Editing a nanobody against a LytR/AlgR family response regulator

The target is a LytR/AlgR family response regulator transcription factor from Alteromonadales, possibly a single domain of it.

Target sequence: MREVELKTITLKGDNKNDEINAAPHHILFIKSSDNYCEITIQEGASTSRKLLRVSLSGLLKQLPEKTIILRCHRSYAVNLQNIQHYSGNAGGLQLSLHTIDIKIPVSRSYVKVIKDALSLIPKSC

Starting nanobody sequence: QVQLQESGGGLVQAGGSLRLSCAASGSIDSTDPMGWYRQAPGKQREFVAISYGGLLIYAGSVKGRFTISRDNAKNTVYLQMNSLEPEDTAVYYCNVLLDDNEYWGQGTQVTVSA

Folding the sequences together gives this model.
Amino acid sequence: MREVELKTITLKGDNKNDEINAAPHHILFIKSSDNYCEITIQEGASTSRKLLRVSLSGLLKQLPEKTIILRCHRSYAVNLQNIQHYSGNAGGLQLSLHTIDIKIPVSRSYVKVIKDALSLIPKSC
Amino acid sequence: QVQLQESGGGLVQAGGSLRLSCAASGSIDSTDPMGWYRQAPGKQREFVAISYGGLLIYAGSVKGRFTISRDNAKNTVYLQMNSLEPEDTAVYYCNVLLDDNEYWGQGTQVTVSA
Repeated sequence: MREVELKTITLKGDNKNDEINAAPHHILFIKSSDNYCEITIQEGASTSRKLLRVSLSGLLKQLPEKTIILRCHRSYAVNLQNIQHYSGNAGGLQLSLHTIDIKIPVSRSYVKVIKDALSLIPKSC
Repeated sequence: QVQLQESGGGLVQAGGSLRLSCAASGSIDSTDPMGWYRQAPGKQREFVAISYGGLLIYAGSVKGRFTISRDNAKNTVYLQMNSLEPEDTAVYYCNVLLDDNEYWGQGTQVTVSA
């Protein structure tokens, strides 16, 4: 497996000078708020959070599909490769990440597709 | 608001093939789950296949025989059904998840005769 297949890309907001650079596989999750997205990125031992004025859908369209960064909530998308485990039931889940102590909500409508998608990803012990 | 229109159902002999289409009106993208469920007479609706970003997810009973594909420019998902068996007889429903809402089509009948 070649982790270096995913190079740094430029993600663009709605305004001409509004852009950030990120390696997609380092993106942990994205939270949308009003008319911008907050992108949480793993940078070595720490994380950074970058803002981009763009809709969640507009941002997700710019990402390579092989990264598996998928919407799981009206306001959240998550990198499924970074999920440690989840808790909850058919009414909703909370996703736990390996590298930061934050829970990512999965809304009721997404519970099934998230569980199915996670079953396709190798589990870590 | 999303409206879903299925097409491509019909009657086919066992071993045959059909291709279902579902066009969505409205603003959806490739990260919105879109796919197919089916319901046979007297049975509960069951999952068939779904496209969710770059992932294609299938029920075990159809894997290897059915292929889901998606044309994001047309907001359309397709289900290619090969090696059809009488057990595949059902009404096939298109489904999409958008902003925490599930949308369903009216369904298209698939009948597989022995």

All structures and changes in binding described here are computed predictions, not laboratory measurements.

The first candidate makes Y52L and D99G in the nanobody (numbered sequentially along its chain). Tyr52, in CDR2, packs against the target's Leu70, Val113, Ile114 and Ala117 and hydrogen-bonds to the Arg71 backbone, while Asp99, in CDR3, grazes target Arg71 and Tyr110. The candidate ranks far worse than the starting design, which remains the baseline. No reliable pose emerges. Leucine has neither tyrosine's reach nor its hydroxyl, a plausible cause, though glycine may also loosen CDR3.

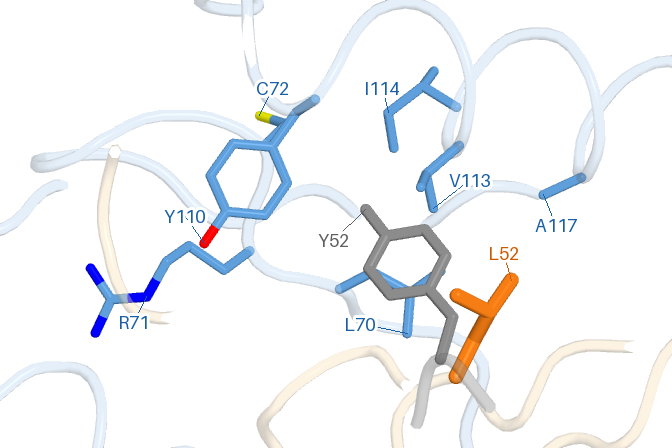
Y52L, with the old side chain in gray, the new one in orange and target residues, including Leu70, Arg71 and Val113, in blue. The close-ups each come from a single predicted structure, whose polar contacts are dashed; the text follows the consensus of the predictions, so the two can differ.

Next come S30G in CDR1 and L97I in CDR3. Ser30 only brushes target Glu65, and Leu97 rests on target Ser109 and Tyr110. Predicted binding is improved, and both edits enter the baseline. Gly30 has no consistent partner and Ile97 keeps the same neighbors, so the contacts leave the gain unexplained.

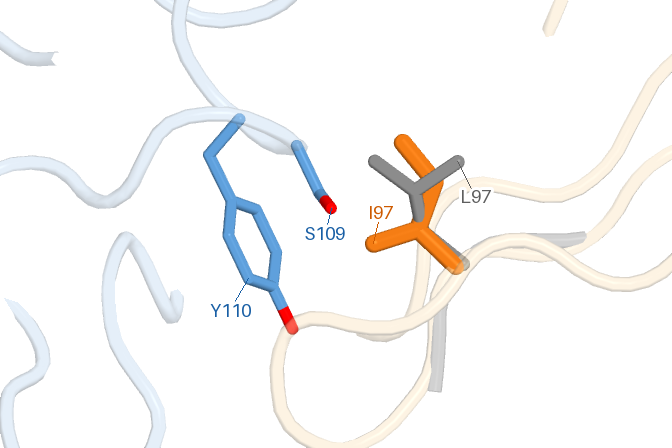
L97I beside target Ser109 and Tyr110.

Y52I and G53L replace the tyrosine on the target's hydrophobic patch and the adjacent glycine, which lies just within reach of target Leu70. The pair is predicted to weaken binding greatly, and the complex cannot be modelled with confidence. Isoleucine cannot supply the hydrogen bond, and leucine may crowd the loop.

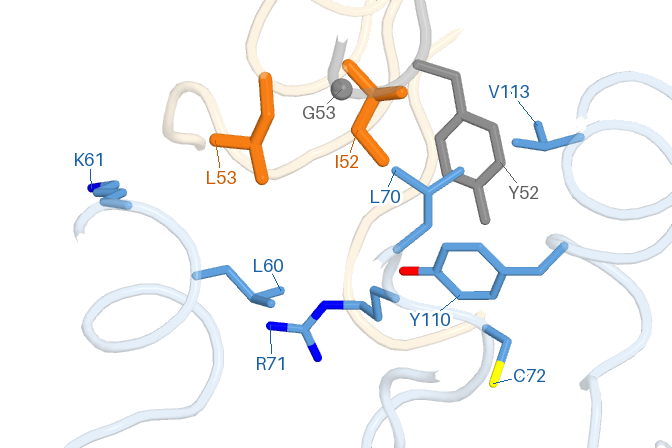
Y52I and G53L with target residues including Leu60, Leu70 and Arg71.

Another candidate combines Y52R, D99T and D100Y. Besides Tyr52, this changes Asp99, whose backbone now bonds to target Arg74, and Asp100, which forms a salt bridge with Arg74 and hydrogen bonds with target Arg74, Ser107 and Ser109. It ranks far worse, with no dependable pose. Putting a charge on the hydrophobic patch and removing the acid beside Arg74 could each be costly.

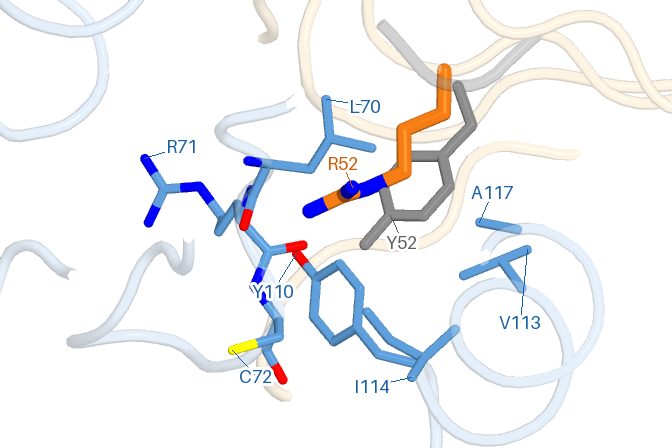
Y52R, laid onto the baseline pose, near target Leu70, Arg71 and Val113.

G53K, L56M and I97V alter residues with slight contacts to target Leu70 and Leu120 and with packing on target Ser109 and Tyr110, respectively. Predicted binding is sharply reduced. Val97 keeps its partners and Met56 has no steady one. Lys53 reaches target Leu60, Leu63 and Leu70, while Tyr52 loses target Ile114 and Ala117. The long lysine may lever the tyrosine out of place.

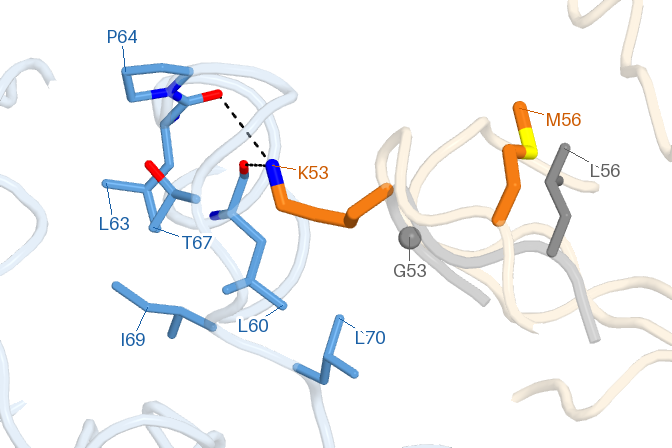
G53K and L56M with target residues including Leu60, Leu63 and Leu70.

Y52D comes with L98I and E102R, at CDR3 positions that only skim target Tyr110 and Ser109. The result ranks far below the baseline and yields no trustworthy pose. Aspartate is short and costly to strip of water, so it probably suits Tyr52's hydrophobic surroundings poorly.

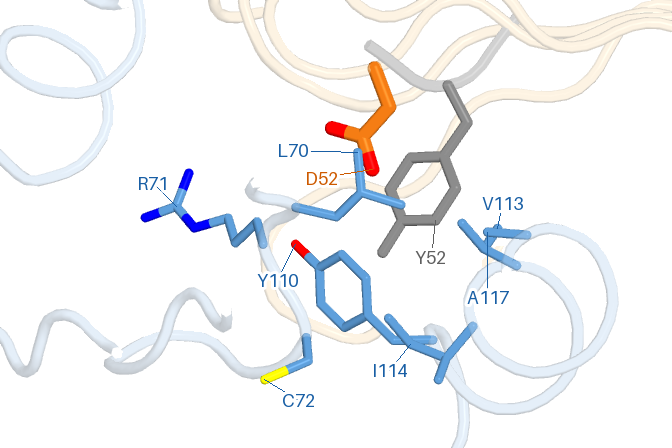
Y52D near target Leu70, Val113, Ile114 and Ala117.

G53Y and D100G enlarge the glycine near target Leu70 and remove the side chain that engages target Arg74 and Ser107. Together they are predicted to weaken binding substantially. The pose shifts: Tyr53 meets target Leu60 and Lys61, Tyr52 loses target Val113, Ile114 and Ala117, and Gly100 keeps only a backbone bond to target Ser109. As with lysine, bulk at 53 seems to displace Tyr52, though the missing aspartate may matter as much.

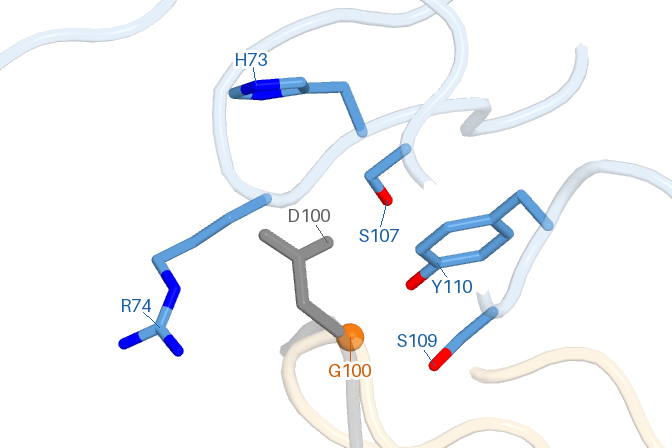
D100G beside target Arg74, Ser107 and Ser109.

The next edits are T31I, L98D and N101D. Thr31 packs on target Leu60, Leu98 grazes target Tyr110, and Asn101 grazes target Arg74 and Ser109. This candidate ranks better and becomes the baseline. None of the new residues holds a steady contact, but binder Asp29 gains a salt bridge to target Arg71, and Asp100 adds hydrogen bonds to target Ser109 and Tyr110. The benefit may be indirect, through loop shape or added negative charge near the target's arginines.

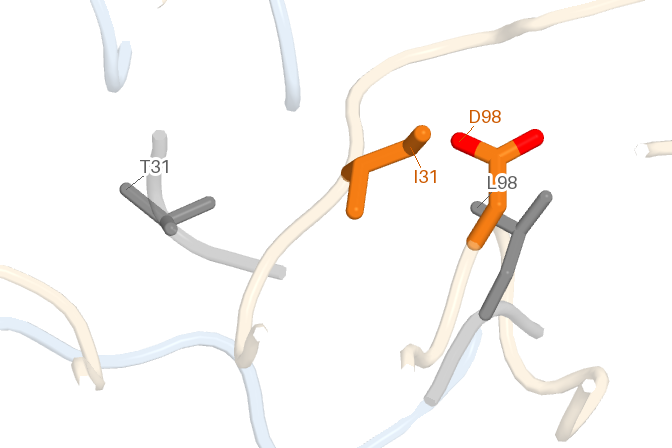
T31I and L98D, with the old binder laid onto the new pose and no target residue close enough to draw.

G53D and D100V change the glycine beside target Leu70 and the aspartate now bonded to target Arg74, Ser107, Ser109 and Tyr110. Predicted binding is greatly reduced, and no convincing pose is found. Valine's side chain cannot hydrogen-bond, and aspartate at 53 may bring both crowding and unwelcome charge.

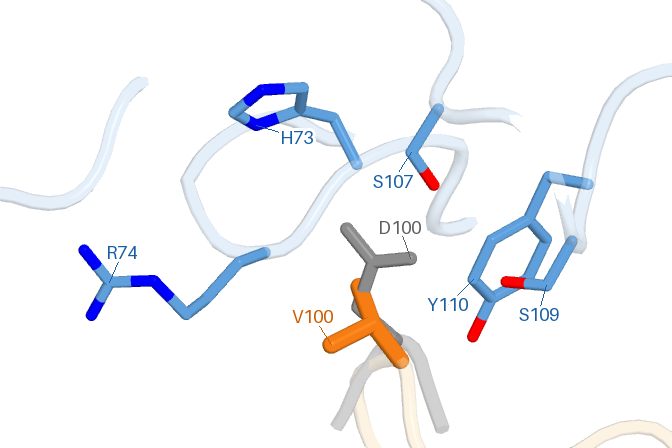
D100V near target Arg74, Ser107, Ser109 and Tyr110.

G30Q replaces a glycine lightly touching target Ser57, and Y52W changes the ring on the hydrophobic patch. The candidate ranks far worse. Gln30 packs on Ser57, and Trp52 still covers target Leu70, Val113, Ile114 and Ala117, but the hydrogen bond to the Arg71 backbone is gone. This suggests that aromatic packing alone is not enough, although the glutamine could contribute to the loss.

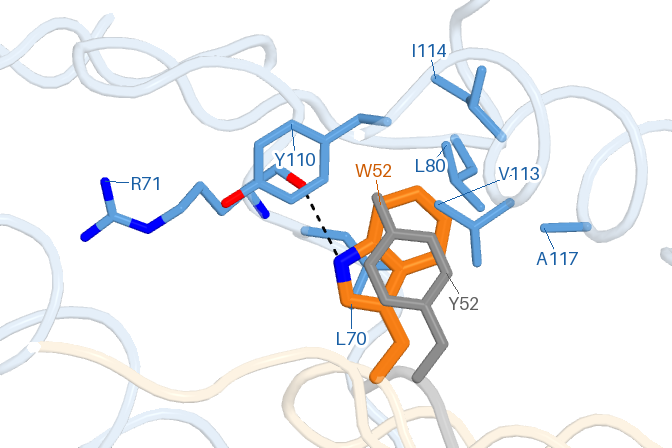
Y52W among target Leu70, Arg71, Val113, Ile114 and Ala117.

In the candidate with G54N, I57P and D99Y, the outgoing Gly54 brushes target Glu65, Ile57 packs on target Asp116, Ala117 and Leu120, and Asp99 forms a salt bridge with target Arg71 and rests on Arg74. It is predicted to weaken binding. Asn54 bonds to the backbone of target Glu65 and Lys66, but Pro57 loses Ala117 and Tyr99 keeps only Arg74. The losses apparently outweigh the new bonds.

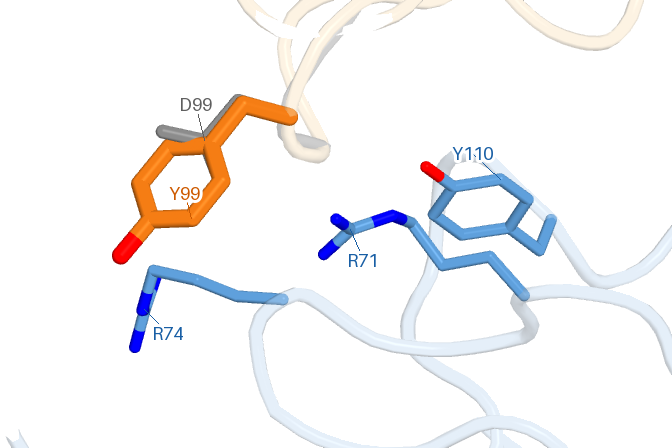
D99Y near target Arg71, Arg74 and Tyr110.

I50D and L55Q swap two hydrophobic CDR2 residues for polar ones. Ile50 is in marginal contact with target Val113, and Leu55 lies against target Ile68 and Ala117. Predicted binding falls steeply, leaving no credible pose. These nonpolar target residues probably offer little to replace the water that polar side chains must shed.

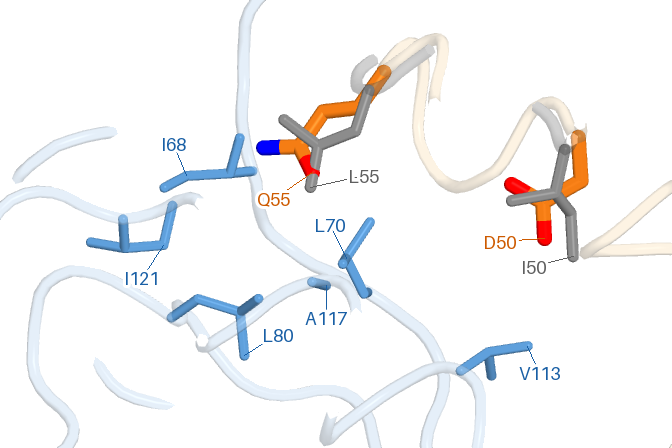
L55Q and I50D, laid onto the baseline pose, near target Ile68, Val113 and Ala117.

D32N changes a CDR1 residue that now just skims target Tyr110, and Y52Q again replaces the tyrosine. The pair ranks far worse, and the pose moves. Asn32 makes only faint contacts. Gln52 bonds to the backbone of target Ile69 and Arg71 and packs on Leu60 and Leu70, but abandons Val113, Ile114 and Ala117. Binder Asp29 also loses target Ser57 and Arg71. Set beside tryptophan, this suggests that position 52 needs both the ring and the hydrogen bond.

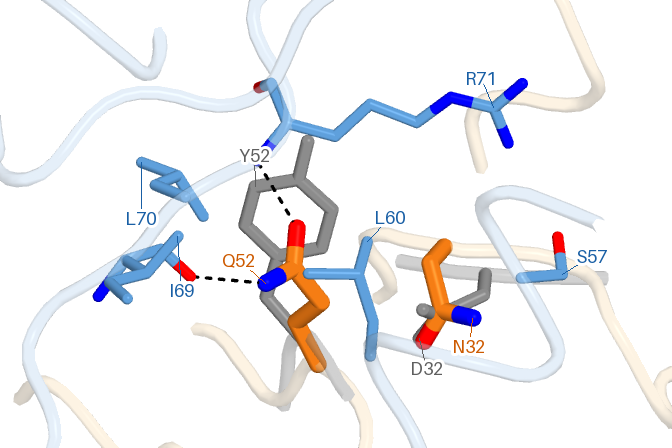
Y52Q and D32N, with the old binder laid onto the new pose, near target Ser57, Leu70 and Arg71.

G54A and D99N revisit the glycine near target Glu65 and the aspartate paired with target Arg71. They are predicted to strengthen binding, and both are carried forward. Ala54 packs on target Lys66, while Asn99 hydrogen-bonds to Arg71 and, through its backbone, to target Arg74. Binder Phe47 and Ile50 gain packing on target Lys112 and Val113. A methyl group and a neutral amide may let the loops sit more snugly, but their effects cannot be separated.

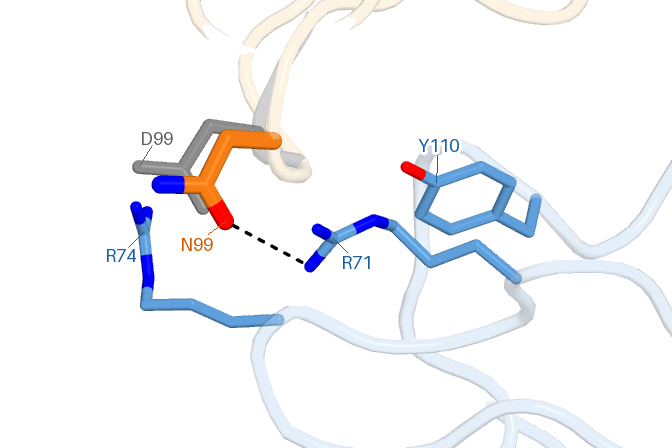
D99N beside target Arg71, Arg74 and Tyr110.

D32R, P33E and L55I follow. Asp32 grazes target Leu70 and Tyr110, Pro33 packs on target Tyr110 and Val113, and Leu55 on target Ile68 and Ala117. Predicted binding is much reduced, and the pose is too uncertain to read. Arginine may repel the nearby target Arg71, glutamate puts charge where proline packed, and isoleucine's different branching may fit less well.

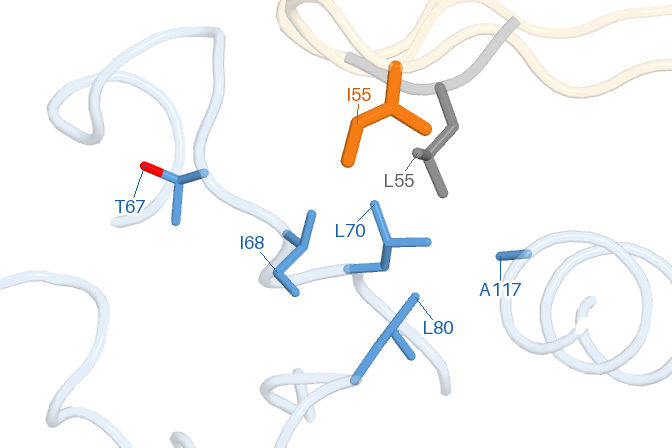
L55I near target Ile68, Leu70 and Ala117.

G30F, A54E and N99E replace the glycine near target Ser57, the alanine on target Lys66 and the asparagine bonded to target Arg71 and Arg74. This candidate ranks worse. Phe30 packs on target Ser57, Leu60 and Lys61, and Glu54 stays on Lys66. Glu99 bonds to Ser57 and merely rests on Arg71, while binder Asp29 loses its salt bridge to that arginine. The added packing seems not to repay the disrupted polar contacts.

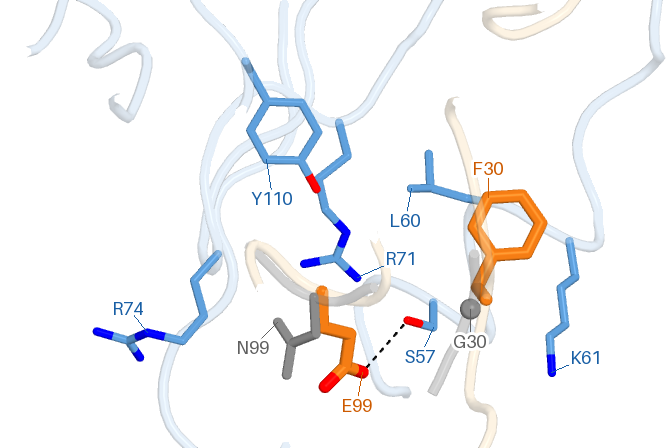
N99E and G30F near target Ser57, Leu60, Arg71 and Arg74.

The best design carries S30G, T31I, G54A, L97I, L98D, D99N and N101D. It ranks far better than the start and has a confidently predicted interface.

Final sequence: QVQLQESGGGLVQAGGSLRLSCAASGSIDGIDPMGWYRQAPGKQREFVAISYGALLIYAGSVKGRFTISRDNAKNTVYLQMNSLEPEDTAVYYCNVIDNDDEYWGQGTQVTVSA

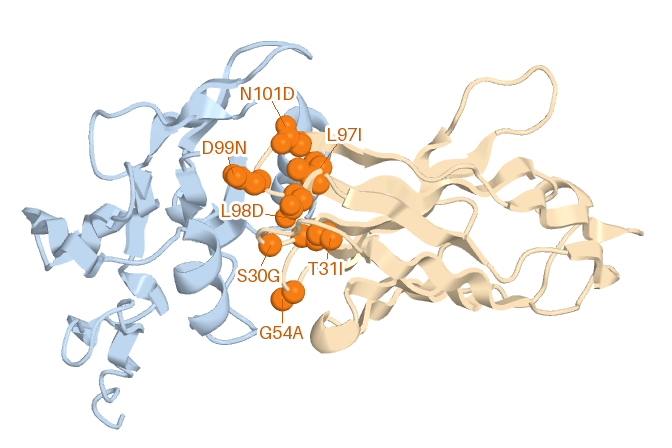
The final complex, with the target in pale blue, the binder in pale orange and side chains that differ from the start as orange spheres.

The predictions favor a binder with tyrosine at 52, covering target Leu70, Val113, Ile114 and Ala117 while bonding to the Arg71 backbone. Around it they favor glycine at 53, a small alanine at 54, and nonpolar Pro33, Ile50, Leu55 and Ile57 against the neighboring target surface, with Ile97 on target Ser109 and Tyr110.

The target's arginines call for acidic or polar partners. Binder Asp29 and Asn99 engage Arg71, Asp101 pairs with Arg74 in the final model, and Asp100 ties together Arg74, Ser107, Ser109 and Tyr110.

The predictions argue against replacing binder Tyr52 or Asp100, adding a side chain at 53, lengthening the one at 99, or putting polar groups in place of the nonpolar packing residues. Because every candidate combines edits, these preferences are inferences, firmest where the same pattern recurs with different accompanying edits.